# Nanobody mutations against an HTH marR-type domain-containing protein

Target, from Alphaproteobacteria: MAKNVLPTISFAGLTELLGYQIRQAQTASFRDLAGPFRKLGITPGEFSLLTIIDANMDIRQLDLVRIYGLDKSTLSVAVNRLSDRGMIRRRRLPQDRRNQGLSLTDAGQDLLQTATRIVNDQEDRMKMVISPQELDVLMGALRRIAATLRER

Starting nanobody, numbered sequentially along the chain: QVQLQESGGGLVQAGGSLRLSCAASGRTSRLRLVGWFRQAPGKEREFVATVHLLLRPIVYADFVKGRFTLSRDNAKNMVYLQMNSLKPEDTAVYYCGAALNAYSFTDLDIYNYWGQGTQVTVSS

Co-folded model of the target and the binder:
């Protein structure tokens, strides 16, 4: 019985691009979070949003657009969804009556705590294949790349 | 709503080691940061080391680089500061501080709760 020979696929040097490797790692991370986060009814982007609001009580949605990097309509949908679930509350700001400040409710803080355990489990698994020295160098490099590209 | 109790201070010779402990009790589930600050006589309280209780990064002041290690025992609500290679200039009252948000790891004004302090004295 003859065996079929499958074609070898060439990546033509694509695997040597920094952008390719960054995208591959990010995609793998989000896929790994997808199942557990679906059970919580959030996305990785919504986890980041909860984390930022938790650290920045009464942050305005305008400020989040600048920091978070999503388009305004995508951010608004996420904020509204979390607010409708009772995870975020809106509050009138004395200094800016046109914009409301965002903060987490008690339920939002509990959701963030649960989601953070999932993220920490993934962080632990990723760090098992990276030395502490490699991690420090990698974090510095990624931060510099992001800052350089964001300025343009 | 949160009580912090430091322990582990004392007198030690230069080059020696001490391990400080901070026990947190009360309504601790909303805490975001627990860390160590110190105050030498006649000086302002200064940042030493802090950990984020959910996300887990640890930040150290530049002057303690490599000599102090912060760790924690989540089951016991304990945070530890292992201090090695102690110098006379490390002599201070060491305070455990806790914060409800992580806006800044190092800014004293963010920290809502403080312990009574534990004296560390390093003799030459």
């Amino acid at each position: 019985m003859a065996k079929n020979v499958l074609p070898t696929i060439s990546f033509a040097g694509l695997t040597e691009l920094l952008g390719y490797q960054i995208r591959q790692a990010q995609t793998a991370s989000f896929r790994d979070l997808a199942g557990p986060f679906r059970k919580l009814g959030i996305t990785p982007g919504e986890f980041s949003l909860l984390t930022i609001i938790d650290a920045n009580m009464d942050i305005r949605q305008l400020d989040l657009v600048r920091i978070y990097g999503l388009d305004k309509s995508t951010l608004s949908v996420a904020v509204n969804r979390l607010s409708d679930r009772g995870m975020i509350r809106r509050r009138r700001l004395p200094q800016d009556r046109r914009n409301q400040g965002l903060s987490l409710t008690d339920a939002g803080q509990d959701l963030l705590q649960t989601a953070t355990r999932i993220v920490n489990d993934q962080e632990d698994r990723m760090k098992m294949v990276i030395s502490p020295q490699e991690l420090d160098v990698l974090m510095g490099a990624l931060r510099r790349i992001a800052a350089t590209l964001r300025e343009r | 709503q949160v009580q912090l109790q430091e322990s582990g201070g004392g007198l030690v010779q230069a080059g020696g080691s001490l391990r400080l402990s901070c026990a947190a009790s009360g309504r601790t589930s909303r805490l975001r940061l627990v860390g160590w600050f110190r105050q030498a006589p006649g000086k302002e309280r200064e940042f030493v080391a802090t950990v984020h209780l959910l996300l887990r990064p640890i930040v150290y002041a530049d002057f303690v680089k490599g000599r102090f290690t912060l760790s924690r025992d989540n089951a016991k609500n304990m945070v530890y500061l292992q201090m090695n290679s102690l110098k006379p200039e490390d002599t201070a009252v060491y305070y455990c501080g806790a914060a409800l948000n992580a806006y800044s790891f190092t800014d004293l004004d963010i920290y809502n709760y403080w312990g009574q302090g534990t004296q560390v004295t390093v003799s030459s």

All structures and binding changes here come from a computational model, not from measurement.

## Round 1

How would you characterise predicted binding after the nanobody mutations Leu54 to Ser and Tyr103 to Ala?

Result: Greatly impaired, so the starting design remains the running best. In CDR2, Leu54 packs against target Gln113 and makes a backbone hydrogen bond to Asn120; in CDR3, Tyr103 rests on target Asn56. The variant has no reliable pose, perhaps because smaller side chains sacrifice that packing.

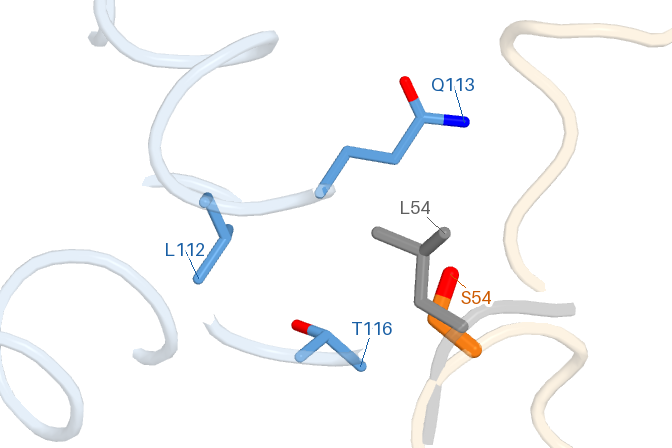
Leu54 to Ser near target Leu112, Gln113 and Thr116, with the old side chain gray, the new orange and the target blue. These views use one predicted model apiece and draw its polar contacts as dashes; the text counts only contacts that most of the models share.

## Round 2

What is the modelled binding outcome of Arg30 to Tyr and Asn101 to Tyr?

Result: A large reduction. Arg30, in CDR1, forms salt bridges with target Asp106 and Asp110, and both packs against and hydrogen-bonds to Gln109. Asn101, in CDR3, only grazes target Asp54 and Ala55. The variant cannot be placed confidently; losing a positive charge beside an acidic patch may contribute.

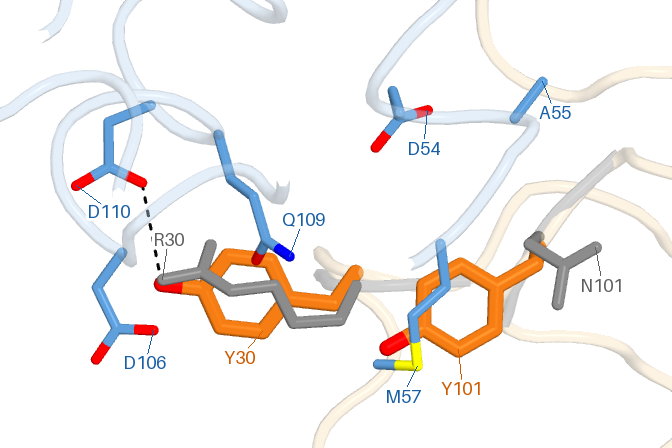
Arg30 to Tyr and Asn101 to Tyr near target Asp54, Ala55, Asp106 and Asp110.

## Round 3

Does predicted binding rise after Arg30 to Asp and Leu55 to Ile?

Result: No, it falls sharply. Aspartate would face the target's Asp106 and Asp110 with like charge, a plausible penalty. Leu55, in CDR2, brushes target Phe47, Thr51, Thr116 and Asn120. With no dependable pose, isoleucine's effect there is unknown.

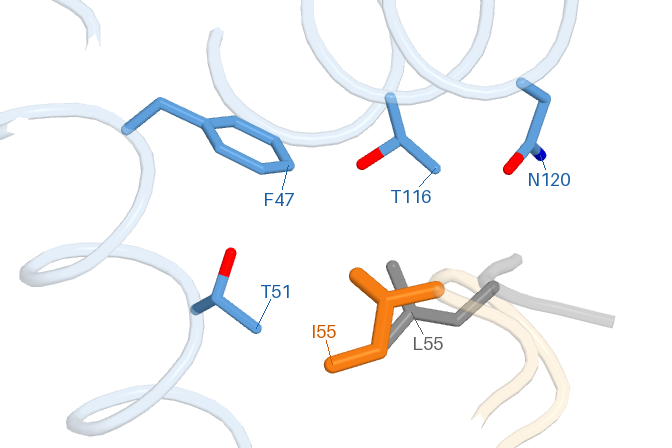
Leu55 to Ile near target Phe47, Thr51, Thr116 and Asn120.

## Round 4

What happens to computed affinity with Leu54 to His and Leu55 to His?

Result: It falls steeply, and no convincing pose emerges. The leucines lie against the target's helices, around Gln113 and Thr116. Polar, flat rings may fit this surface less well than aliphatic side chains.

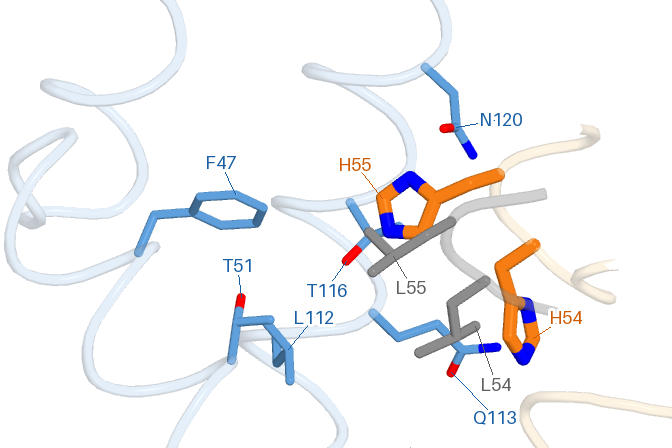
Leu54 to His and Leu55 to His near target Phe47, Gln113 and Thr116.

## Round 5

Would discarding Arg56 to Leu with Tyr103 to Ile mean missing a better predicted binder?

Result: No, modelled binding declines greatly. Arg56, in CDR2, packs on target Asn120, hydrogen-bonds to its side chain and backbone, and forms a salt bridge with Asp124. Leucine's side chain cannot supply those polar bonds, and the tyrosine against target Asn56 goes too. The variant's placement is uncertain.

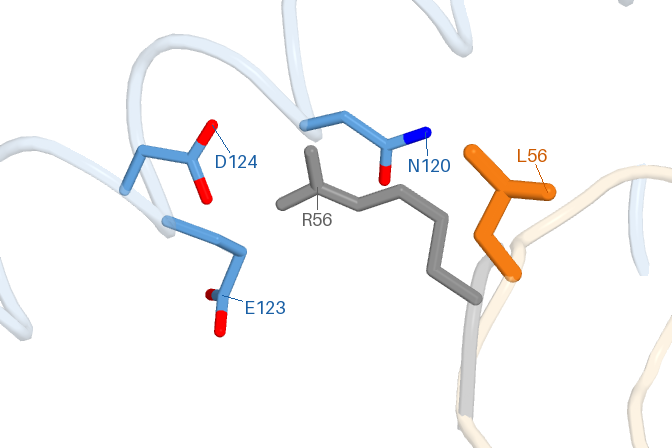
Arg56 to Leu near target Asn120, Glu123 and Asp124.

## Round 6

Which way does predicted binding move with Arg32 to Ser and Arg56 to Phe?

Result: Far downward. Arg32, in CDR1, lies against target Asp54 and forms a salt bridge with it. Neutralising both arginines removes the partners of target Asp54 and Asp124, which may explain why no trustworthy pose is found.

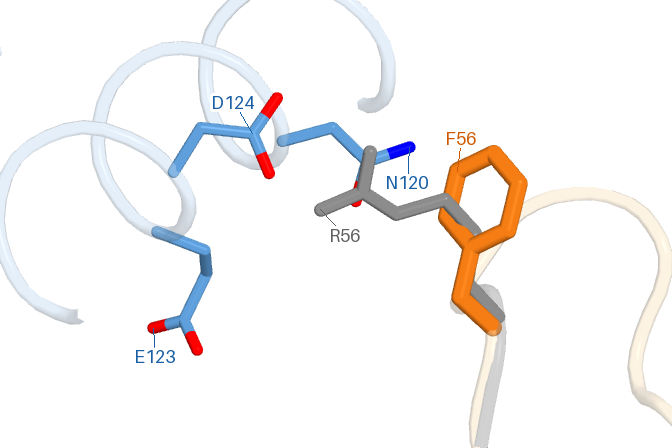
Arg56 to Phe, laid onto the earlier design's pose, near target Asn120, Glu123 and Asp124.

## Round 7

How would you characterise predicted binding after Val34 to Met and Asn101 to Ser?

Result: Improved, and this variant becomes the running best. Where asparagine only skimmed the target, the shorter serine hydrogen-bonds to the backbone of target Ala55. Position 34, in CDR1, has no steady contact either way, and nanobody Arg56 loses its bond to the target Asn120 side chain. Serine may help, but neither mutation is tested alone.

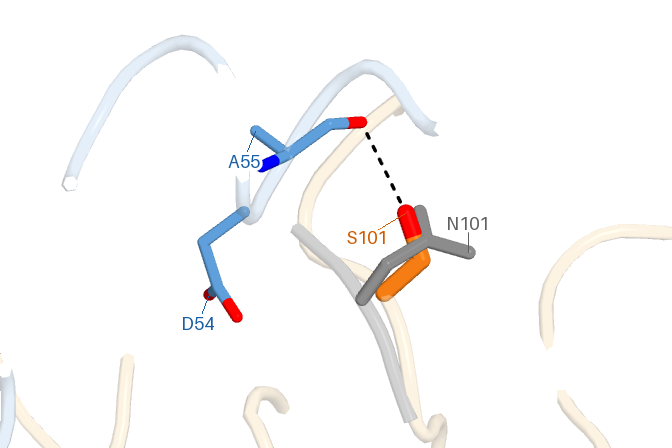
Asn101 to Ser near target Asp54 and Ala55.

## Round 8

What is the modelled binding outcome of Leu55 to Gln, Arg56 to Tyr, Ser101 to Leu and Tyr103 to Met?

Result: A large reduction, with no credible pose. Removing Arg56 relieves a like-charge approach to target Lys127 but forfeits the Asp124 salt bridge. Leucine cannot keep serine's bond to target Ala55, and the residues near target Thr116 and Asn56 change too, so no single cause is identifiable.

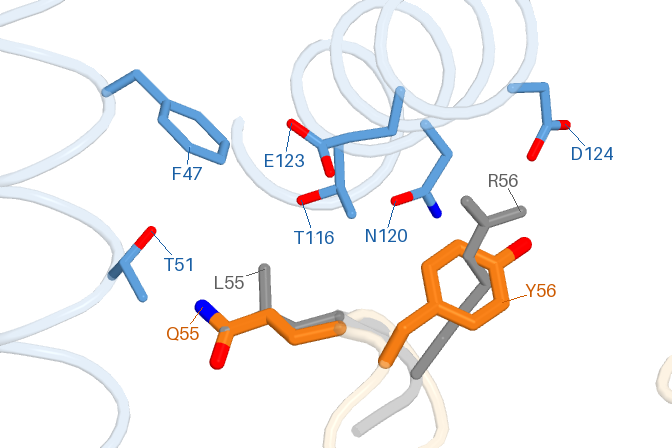
Arg56 to Tyr and Leu55 to Gln, laid onto the earlier design's pose, near target Thr116, Asn120 and Asp124.

## Round 9

Does predicted binding rise after Pro57 to Ile and Tyr103 to Lys?

Result: Yes, it rises, and both mutations join the running best. Position 57, in CDR2, makes no lasting target contact before or after. Lysine trades tyrosine's packing on target Asn56 for a light touch on Ala55 and Asn56. These contacts do not explain the gain.

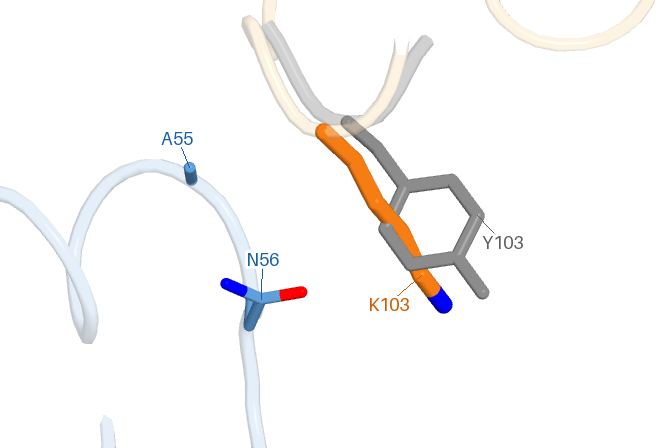
Tyr103 to Lys near target Ala55 and Asn56.

## Round 10

What happens to computed affinity with Ser101 to Gly, Lys103 to Pro, Thr106 to Ser and Ile110 to Ala?

Result: It falls sharply. Glycine loses serine's hydrogen bond to target Ala55, although nanobody Ala102 gains a backbone-to-backbone bond there. Proline grazes target Ala55 and Asn56 as lysine did, while nanobody positions 106 and 110 make no steady contact. Flexible glycine and rigid proline may unsettle CDR3.

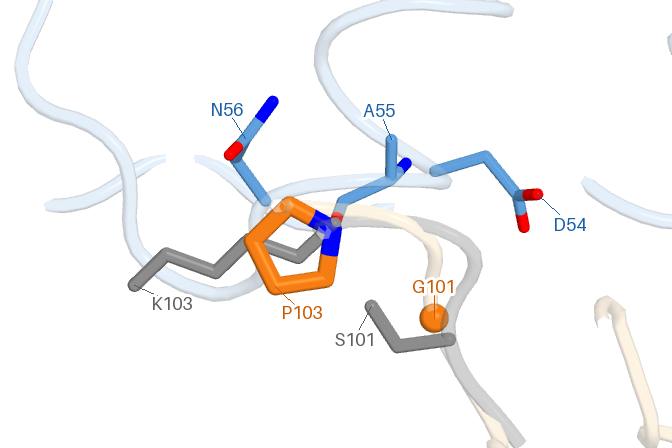
Ser101 to Gly and Lys103 to Pro near target Asp54, Ala55 and Asn56.

## Round 11

Would discarding Leu55 to Phe with Ser101 to Gly mean missing a better predicted binder?

Result: No, modelled binding declines greatly. Leu55 packs on target Thr116 in the running best, and phenylalanine extends this to Phe47 and Thr51. Glycine, however, loses steady target contact altogether. The wider packing either fails to compensate or is itself a poor fit.

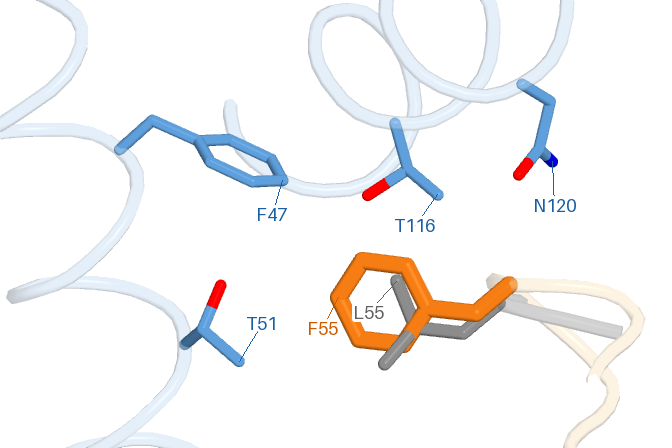
Leu55 to Phe near target Phe47, Thr51, Thr116 and Asn120.

## Round 12

Which way does predicted binding move with Ser101 to Leu and Lys103 to Met?

Result: Steeply downward. Leucine exchanges the hydrogen bond to target Ala55 for packing on Met57. Methionine keeps lysine's faint contact with target Ala55 and Asn56 but lacks its charge. Bulk at 101 or the lost charge could be responsible.

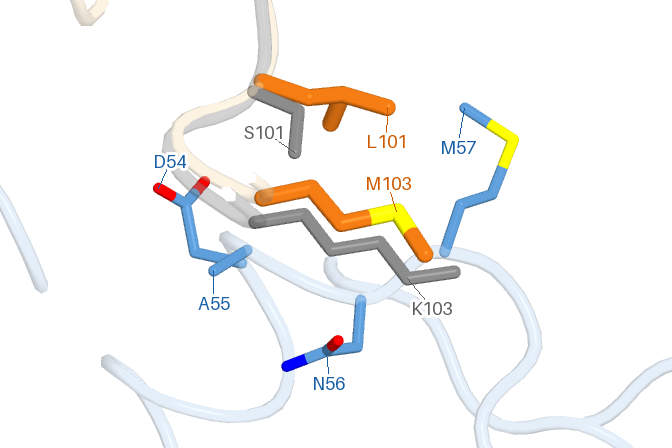
Ser101 to Leu and Lys103 to Met near target Ala55, Asn56 and Met57.

## Round 13

How would you characterise predicted binding after Ser101 to Ala, Phe105 to Tyr, Asp109 to Glu and Ile110 to Phe?

Result: Improved, and all four enter the running best. Alanine packs on target Ala55 in place of serine's hydrogen bond, suggesting that a small, close-fitting group matters more than that bond. The other CDR3 positions have no steady target contact but could act indirectly, so the credit cannot be assigned.

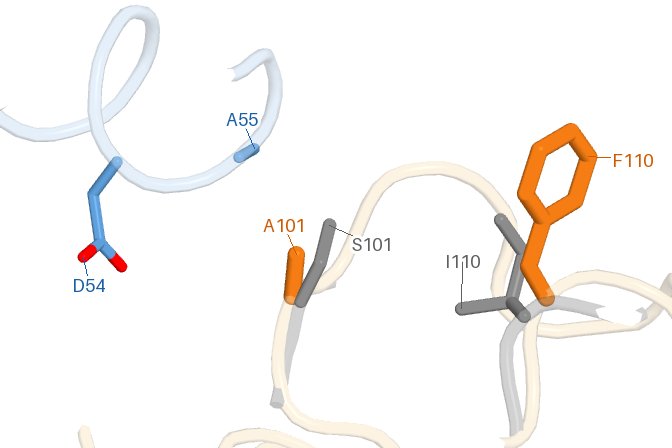
Ser101 to Ala and Ile110 to Phe, with target Asp54 and Ala55.

## Round 14

What is the modelled binding outcome of Arg30 to Thr and Ala101 to Ile?

Result: A large reduction. Short, neutral threonine loses arginine's hold on target Asp106, Gln109 and Asp110. Isoleucine reaches target Met57 as well as Ala55, but that does not rescue the design, and its bulk may be a liability.

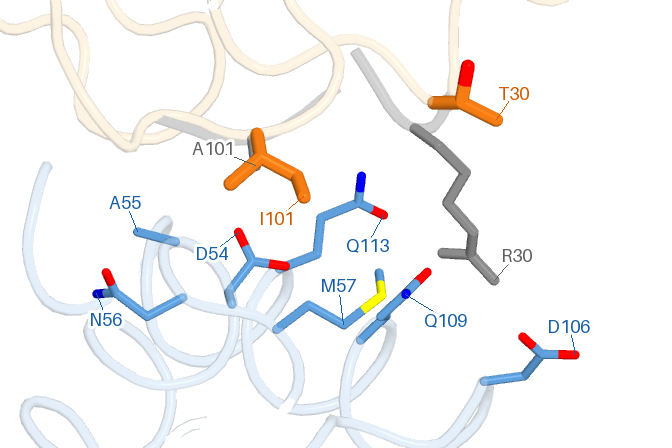
Ala101 to Ile and Arg30 to Thr near target Ala55, Met57, Asp106 and Gln109.

## Round 15

Does predicted binding rise after Leu55 to Phe and Ala101 to Ser?

Result: No, it falls. Phenylalanine packs on target Phe47, Thr51 and Thr116, which leucine only brushes in the running best. Serine keeps the packing on target Ala55 and adds a hydrogen bond to its backbone. These richer contacts do not explain the decline.

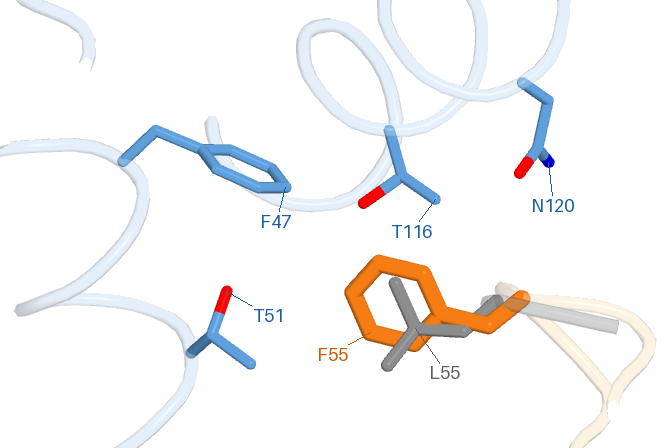
Leu55 to Phe near target Phe47, Thr51, Thr116 and Asn120.

## Round 16

What happens to computed affinity with Arg30 to Tyr, Arg32 to Leu, Leu54 to Gly and Ala101 to Tyr?

Result: It falls steeply, leaving no reliable pose. The charges facing target Asp54, Asp106 and Asp110 disappear, as does the side chain against Gln113 and Thr116, while a large ring replaces the methyl beside target Ala55. Any of these could contribute.

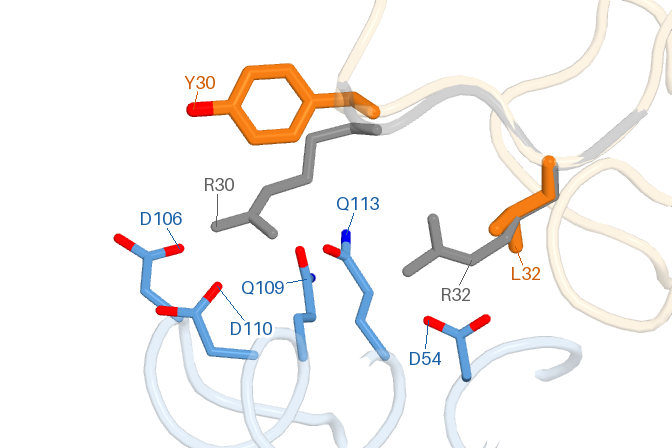
Arg30 to Tyr and Arg32 to Leu, laid onto the earlier design's pose, near target Asp54, Asp106 and Asp110.

## Round 17

Would discarding Leu108 to Pro with Glu109 to Asp mean missing a better predicted binder?

Result: No, modelled binding is about the same, and the running best stands. Neither CDR3 position holds a steady target contact before or after, which may explain the tolerance.

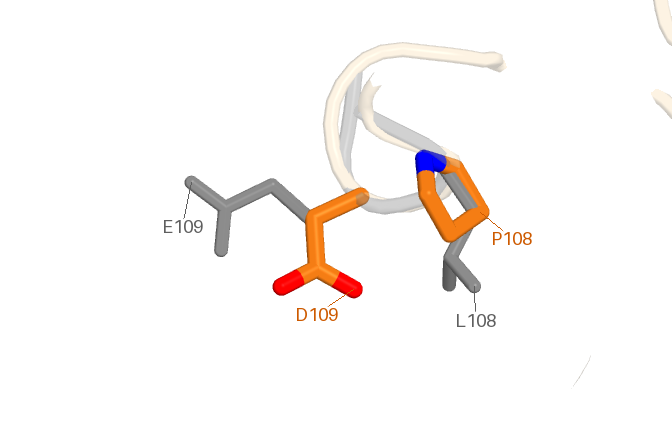
Leu108 to Pro and Glu109 to Asp, with no target residue close enough to draw.

## What this target wants

The best design overall comes from round 13: QVQLQESGGGLVQAGGSLRLSCAASGRTSRLRLMGWFRQAPGKEREFVATVHLLLRIIVYADFVKGRFTLSRDNAKNMVYLQMNSLKPEDTAVYYCGAALAAKSYTDLEFYNYWGQGTQVTVSS

It carries Val34 to Met, Pro57 to Ile, Asn101 to Ala, Tyr103 to Lys, Phe105 to Tyr, Asp109 to Glu and Ile110 to Phe. It is predicted to bind far better than the start, with moderate confidence in its interface.

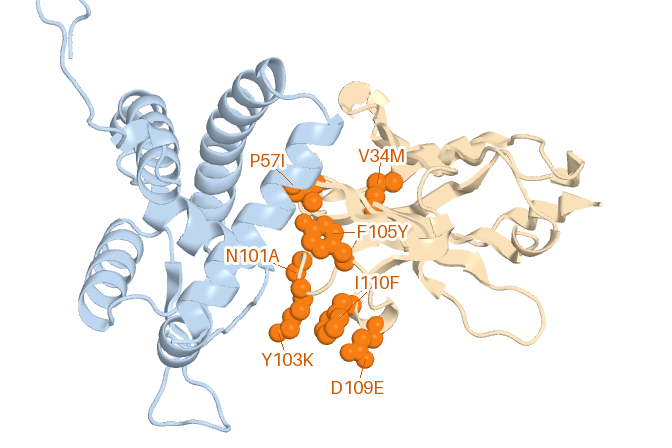
The final complex, target pale blue and nanobody pale orange, with side chains that differ from the start as orange spheres.

Because mutations always come in groups, preferences at single positions are inferences. The predictions favor long, positive side chains facing the target's acidic helical surface: nanobody Arg30 at Asp106, Gln109 and Asp110, Arg32 at Asp54, and Arg56 at Asn120 and Asp124.

They also favor leucine at nanobody positions 54 and 55. Leu54 packs on target Gln113 and Thr116 while its backbone bonds to Asn120, and Leu55 needs only light contact. Position 101 suits a small side chain, alanine or serine, against target Ala55. Lysine suits 103, where it hydrogen-bonds to the target's loop residue Asn56 in the final model.

The predictions argue against neutralising or reversing the arginines' charge, replacing either leucine, and putting glycine or a bulky residue at 101. Extra packing alone, as with phenylalanine at 55, is no guarantee of better predicted binding.